# Mutating an antibody against a PucR family regulator

The target is a PucR family transcriptional regulator from Bacillaceae, possibly a single domain of it: MLTYLASRNRLDVIRYEDIGLNRLFLNQQPEEIAQFIDEVFLPLTSDNEQKTELEETLLTYFETNRSATKTAKKLHIHINTLYQRLRKIEHLLQLDLSDNEDSLKIQLACHLRSTYS

The starting binder is an antibody Fv: VH: DVQLQESGPSLVKPSQTLSLTCSVTGDSIFGFIWSWIRKFPGNRLEYMGYVLEDGGQGYNPSLKSRISITRDTSKNQYYLDLNSVTTEDTATYYCANGLPSYWGQGTLVTVSA VL: DIVLTQSPATLSVTPGNSVSLSCRASQSVDFEFHWYQQKSHESPRLLIKYIERLMSGIPSRFRGRGRGTRFRLSINSVETEDFGMYFCQQGKDPPFTFGGGTKLEIK

This is the structural model for those sequences.
């Protein structure tokens, strides 16, 4: 967990209650967190440039709170292209982006990835 | 979850315009294609067309001279206008979202003199 | 337009037996192939997306298979609640066409 706090570039006093969601993972081993992240993103993690685009698209989609319009604008692509990518992501991950539990799993993995990296 | 409900007239005269509204409630999460699909007597489904979140549209070529699908984001609604209807347009009309993953209850529209 | 041809048009089966429904596309639809069920007086219901992905709440006796232009829906040990219409659909190229349907009815 010290690595987590350092990775967020925080030198000030941080209260246990102020780190929010990350409190739930303070006692988790880093390799367990990394394994969870890897399990979620493995089908998109590749040397393949197409899969790199899909990973960026997924991260941006959840960053914009699943807004298609904002995501397409941020990625500088047409919304039709975004829709095609999201369907491919759903197929590759074997997840349903409209399912609440699958979305929570992806959101958590996205959060941990940005924090852990 | 997304919930969809069709509204509009159940009876339309030939040569008039069929106008339907789809009211959307709940969170619109994935599947930003907002579609109209109709089911004819005899159980044949026809994909009529769609509108996207940015207002982009796509129509079945068999209908493209008569169909308009539009949305009003301020009302969480989207619309079907089908011009110059005939008795062959008698069908149950569904609004739908996604693949479609979510379907309205459907509304029967009869075209009759 | 991509044409989807379903066969048979009607399939009569005794509950407990297994069935298989076919759908052929006029050109490849990649992974964008879906199955719907419609029971009397209900809206269509998405059963299987992306060829084989079972939707939440759909019994495991349903199974999708296929690739390219040929697809099948299998129902193992048909139950009385399974009777109704089944439609295939492609999502590759607009218009996102449906097959003509297969009516599954009690023998």

The site is largely helical. The heavy chain starts out against target residues including Ile79, Tyr83 and Leu86, while the light chain meets Arg87, Lys88, Glu90, His91 and the loop from Gln94 to Asp96.

Binder residues carry H: (heavy) or L: (light), target residues have no prefix, and numbering runs sequentially along each chain. All structures and binding outcomes here are computed, not measured. Each round modifies the current lead, the best design so far.

## Round 1

What is the expected outcome of H:I29S with H:E53R?

Prediction: Binding is likely much impaired relative to the starting design, which remains the lead.

In CDR-H1, H:Ile29 rests against Arg66 and Ser98, and its backbone hydrogen-bonds to Tyr61. H:Glu53 in CDR-H2 only grazes Ala68, Thr69 and Ile79. The variant cannot be placed reliably; lost packing, reversed charge or both could be responsible.

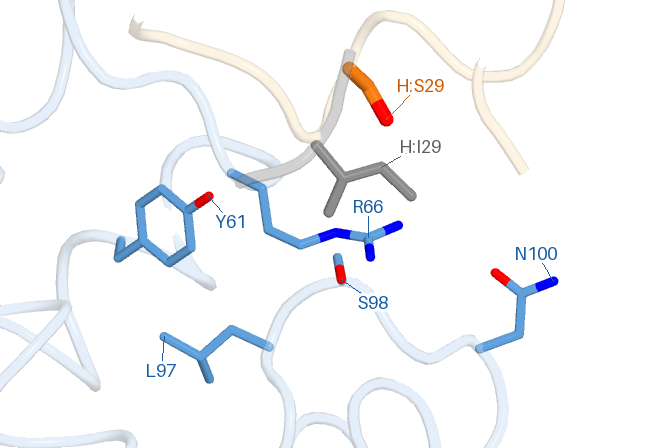
H:I29S is overlaid on the earlier pose near Tyr61, Arg66 and Ser98, with the old side chain gray, the new one orange and target residues blue. In every panel, a dashed line is a polar contact in that particular model; only those that persist from model to model count as bonds in the text.

## Round 2

Should L:E52D be considered a downgrade?

Prediction: Yes, a downgrade, and it is dropped.

L:Glu52 in CDR-L2 has no stable contact with the target. Aspartate keeps the charge on a shorter side chain, yet the variant's pose is uncertain. The contacts do not explain this result.

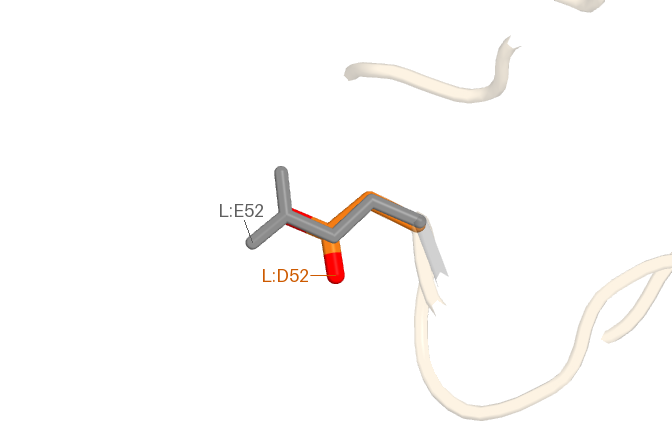
L:E52D is overlaid on the earlier pose, with no target residue close enough to draw.

## Round 3

Would H:L52T help or hurt the interaction?

Prediction: Neither, really, so leucine stays.

H:Leu52 in CDR-H2 lies against Ile79 and Asn80, which the smaller threonine only brushes. That packing appears to contribute little.

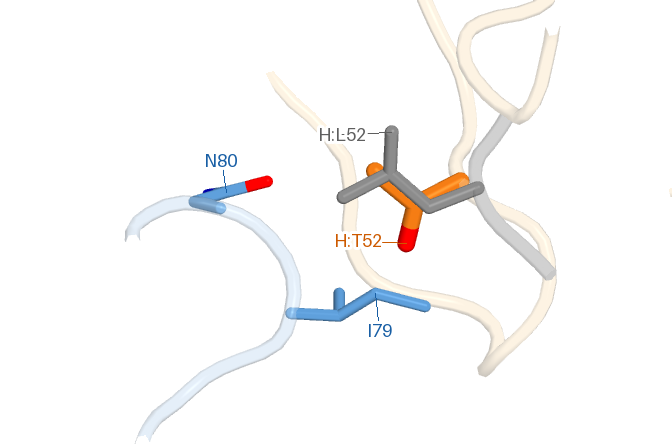
H:L52T is shown beside Ile79 and Asn80.

## Round 4

What is the binding verdict on H:F30N?

Prediction: No real change, and the current lead stands.

H:Phe30 in CDR-H1 touches Leu86, Arg87, Glu90, Leu97 and Ser98; asparagine keeps only Ser98. The L:Lys49 salt bridge to Glu90 and the L:Tyr50 contact with His91 also disappear. A well-connected residue can apparently still be replaceable.

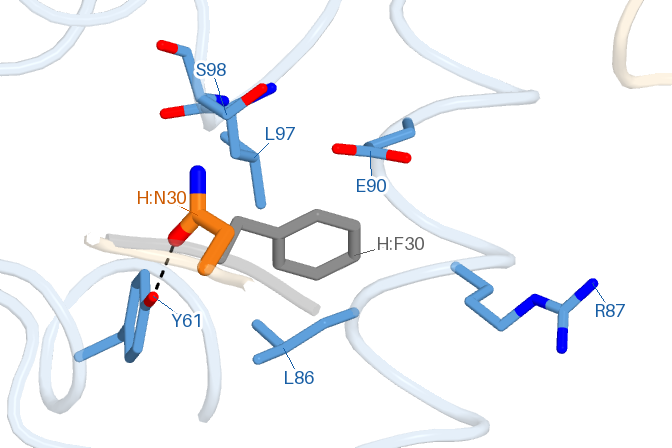
H:F30N is shown with Leu86, Arg87, Glu90, Leu97 and Ser98.

## Round 5

How is H:G31R expected to compare with the current lead?

Prediction: Binding is likely improved, and the variant becomes the lead.

Neither glycine nor arginine holds a steady target contact at this CDR-H1 position, and H:Phe30 loses its packing against Arg87. Replacing glycine might stiffen the loop, but the contacts leave the gain unexplained.

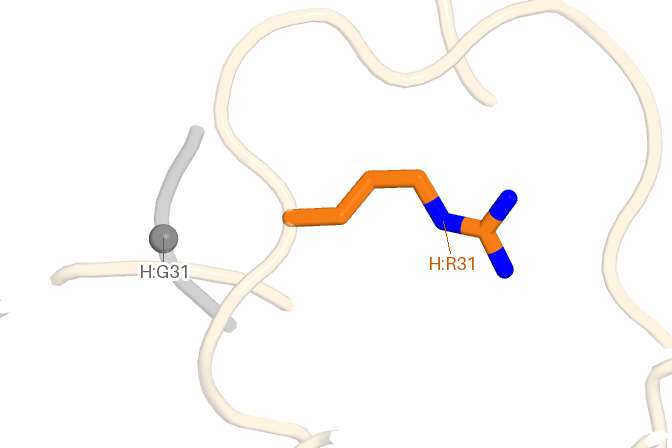
H:G31R is shown with the old binder overlaid on the new pose and no target residue in range.

## Round 6

Is L:Y50I a step down from the current lead?

Prediction: Yes, a large one, so tyrosine stays.

L:Tyr50 in CDR-L2 lies against Arg87 and Glu90 and hydrogen-bonds to the latter. Isoleucine has neither the ring nor the hydroxyl, which may be why no dependable pose emerges.

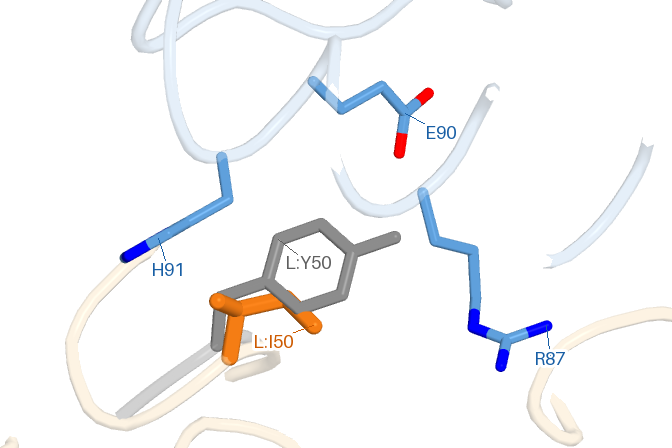
L:Y50I is overlaid on the earlier pose beside Arg87, Glu90 and His91.

## Round 7

Does L:F31Y help or hurt?

Prediction: It hurts badly and is discarded.

L:Phe31 in CDR-L1 nestles against Arg87, Lys88 and His91, whose carbon stems and ring can offer a nonpolar surface. With tyrosine, the binder's placement is uncertain. The added hydroxyl may lack room or a polar partner.

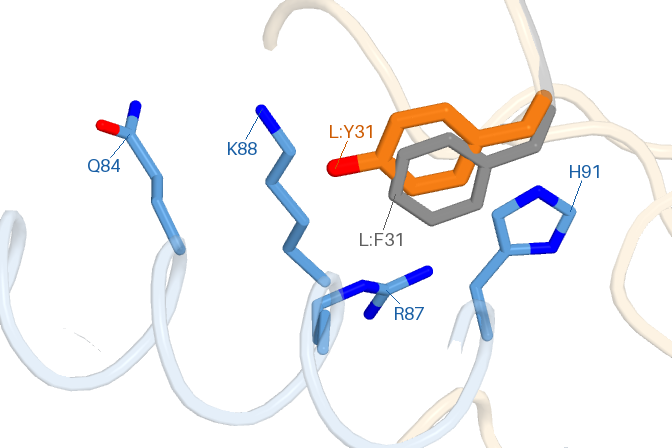
L:F31Y is shown with Gln84, Arg87, Lys88 and His91.

## Round 8

What is the verdict on H:D54V?

Prediction: Unfavorable, with much weaker binding, so aspartate stays.

H:Asp54 in CDR-H2 touches Ile79. Valine might seem a natural partner for isoleucine, but the variant has no reliable pose. Aspartate may support a loop shape that a beta-branched residue disfavors.

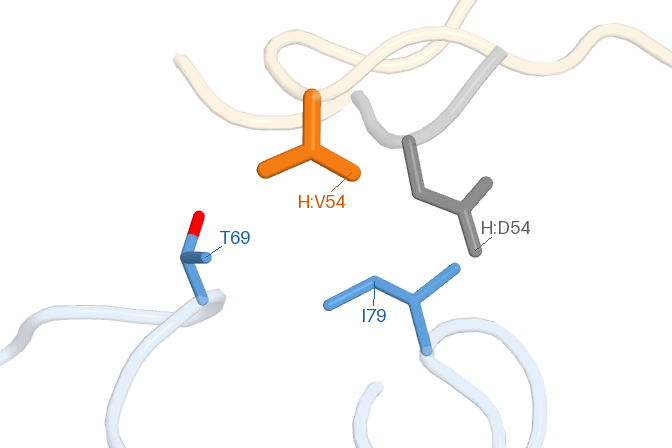
H:D54V is shown near Thr69 and Ile79.

## Round 9

What outcome is expected from H:F32G with L:R53M?

Prediction: Binding is likely improved, and both mutations join the current lead.

H:Phe32 in CDR-H1 contacts Ala68, Ile79, Leu82, Tyr83 and Leu86. Glycine trades these for a backbone hydrogen bond to Tyr83, which also gains packing from H:Leu52 and a hydrogen bond from H:Glu53. Meanwhile, H:Phe30 leaves Tyr83 and H:Ile29 loses its bond to Tyr61.

In CDR-L2, L:Met53 gives up arginine's hydrogen bond to the Leu95 backbone but extends its packing from Gln94 and Leu95 to Asp96. Removing a bulky ring may let the heavy chain settle around Tyr83, though neither mutation can be credited alone.

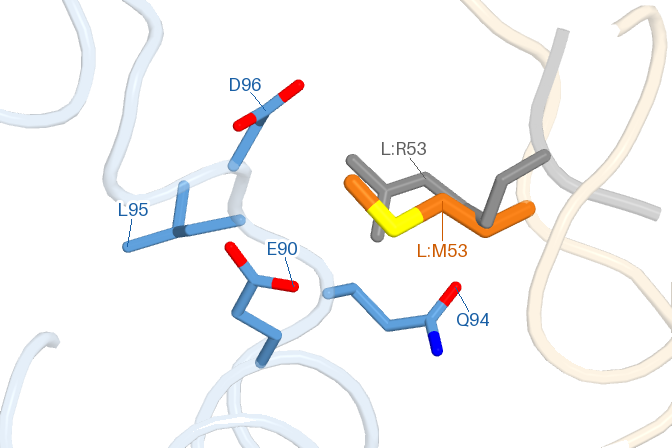
L:R53M is shown with Glu90, Gln94, Leu95 and Asp96.

## Round 10

Should L:F31W count as a downgrade?

Prediction: Yes, a severe one, and the current lead is unchanged.

Phenylalanine fits against Arg87, Lys88 and His91, whereas the tryptophan variant cannot be placed with confidence. Its double ring may be too large.

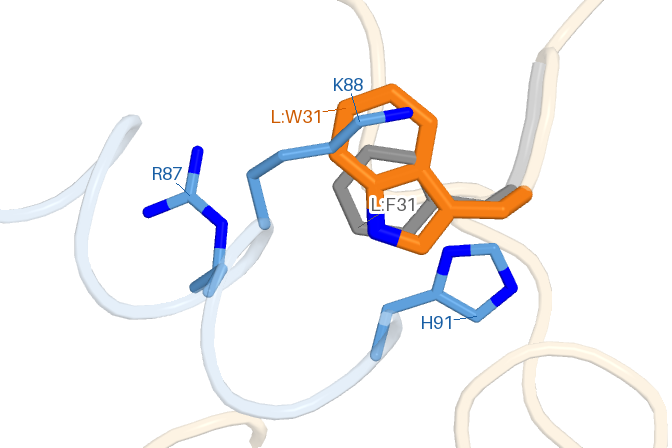
L:F31W is overlaid on the earlier pose by Arg87, Lys88 and His91.

## Round 11

Would L:F31M help or hurt binding?

Prediction: It hurts greatly and is not kept.

Methionine is hydrophobic but flexible, without the flat face that phenylalanine presents to Arg87, Lys88 and His91. No trustworthy pose results, suggesting that hydrophobicity alone is insufficient.

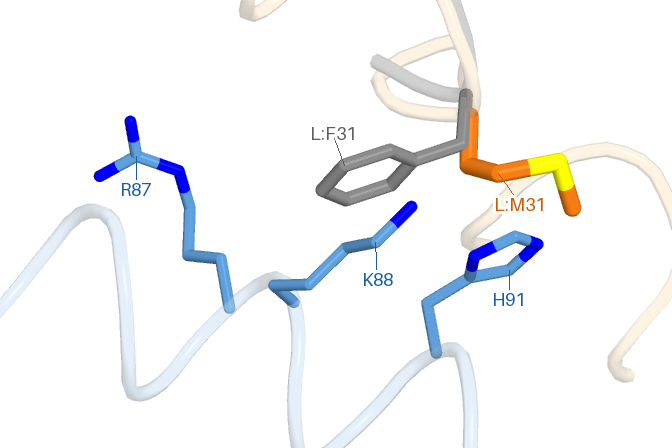
L:F31M is overlaid on the earlier pose by Arg87, Lys88 and His91.

## Round 12

What is the binding verdict on L:Y50H?

Prediction: Unfavorable, with far weaker binding, so tyrosine remains.

Histidine preserves the packing against Arg87 and His91 but loses both the packing and the hydrogen bond with Glu90. New bonds from H:Glu53 to Thr69 do not compensate. Taken with L:Y50I, this suggests that tyrosine's reach to Glu90 matters.

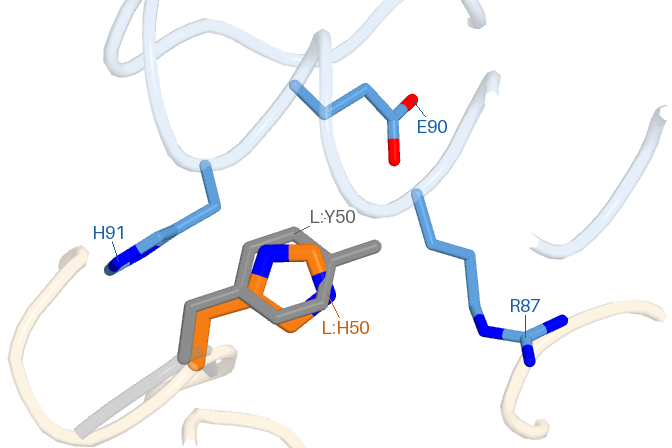
L:Y50H is shown with Arg87, Glu90 and His91.

## Round 13

How is L:F31I expected to fare against the current lead?

Prediction: Binding is likely much impaired, and phenylalanine stays.

Branched isoleucine replaces the ring lying against Arg87, Lys88 and His91, and the pose becomes uncertain. Since tyrosine, tryptophan and methionine also fare poorly, this surface seems to select for phenylalanine's particular shape.

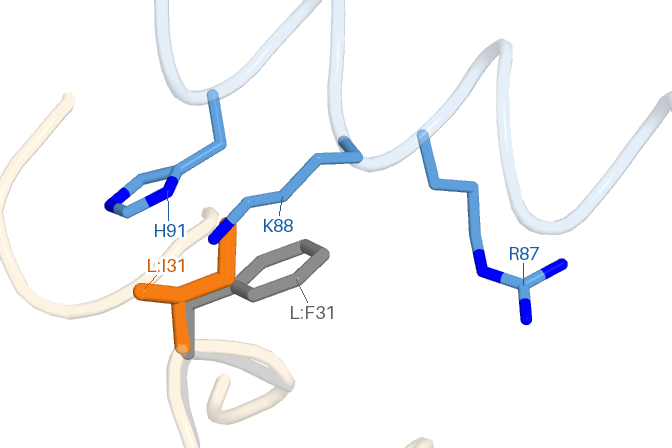
L:F31I is overlaid on the earlier pose by Arg87, Lys88 and His91.

## Round 14

Is H:S101K a downgrade from the current lead?

Prediction: No, an upgrade, and it is carried forward.

H:Ser101 in CDR-H3 makes no lasting target contact. Lysine forms a salt bridge with Asp96 and a hydrogen bond to Ser98. Its length and positive charge probably suit this acidic target loop.

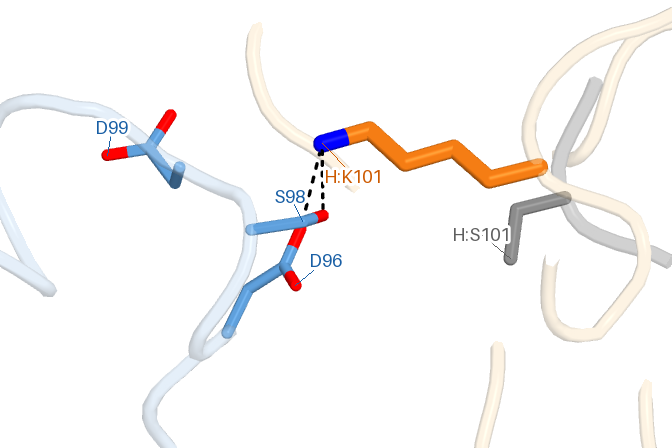
H:S101K is shown with Asp96, Ser98 and Asp99.

## Round 15

Would L:G91L help or hurt?

Prediction: Neither, really, so glycine stays.

Both residues merely skim Arg87 from CDR-L3. Elsewhere, H:Ile33 gains contact with Tyr83 and H:Glu53 with Ala68, while H:Arg31 loses the packing against Arg66 that it has in the current lead. These shifts bring no apparent net benefit.

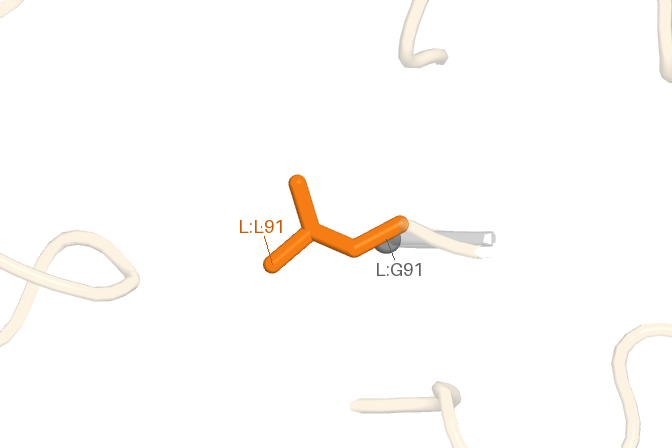
L:G91L is shown with no target residue close enough to draw.

## The resulting design

The best design comes from round 14 and carries H:G31R, H:F32G, H:S101K and L:R53M: VH: DVQLQESGPSLVKPSQTLSLTCSVTGDSIFRGIWSWIRKFPGNRLEYMGYVLEDGGQGYNPSLKSRISITRDTSKNQYYLDLNSVTTEDTATYYCANGLPKYWGQGTLVTVSA VL: DIVLTQSPATLSVTPGNSVSLSCRASQSVDFEFHWYQQKSHESPRLLIKYIEMLMSGIPSRFRGRGRGTRFRLSINSVETEDFGMYFCQQGKDPPFTFGGGTKLEIK

It is predicted to bind far better than the starting design, and its interface is modelled with confidence.

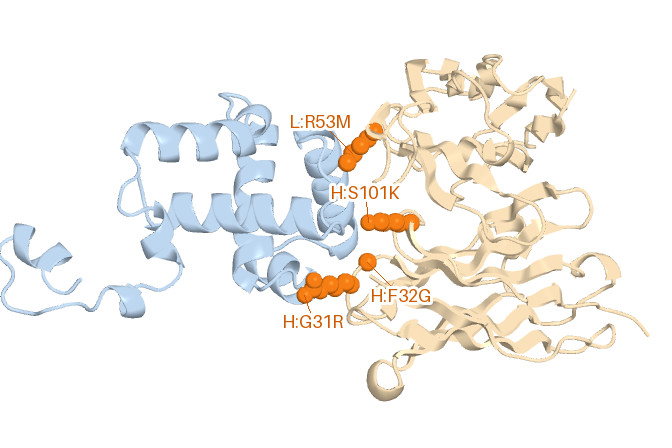
The whole final complex shows the target in pale blue, the binder in pale orange and the mutated side chains as orange spheres.

## What this target wants

On the light chain, the predictions favor two specific aromatics: L:Phe31 against Arg87, Lys88 and His91, and L:Tyr50 hydrogen-bonded to Glu90. Complementary charges surround them. L:Glu32 pairs with Arg87, L:Lys49 with Glu90 and Asp96, and H:Lys101 with Asp96, though only the last is tested by mutation.

Around Tyr83, the favored arrangement has tiny H:Gly32 bonding through its backbone, supported by H:Leu52 and H:Glu53. Its predicted benefit is shared with L:Met53, which lies along Gln94 to Asp96. H:Arg31 is also favored and reaches the Asn65 backbone and Arg66 in the final model, despite the neighboring like charge.

The predictions argue against replacing either light-chain aromatic, even conservatively, and against L:E52D, H:D54V or the H:I29S and H:E53R pair. They tolerate smaller polar residues in place of H:Phe30 or H:Leu52, at least in the starting design.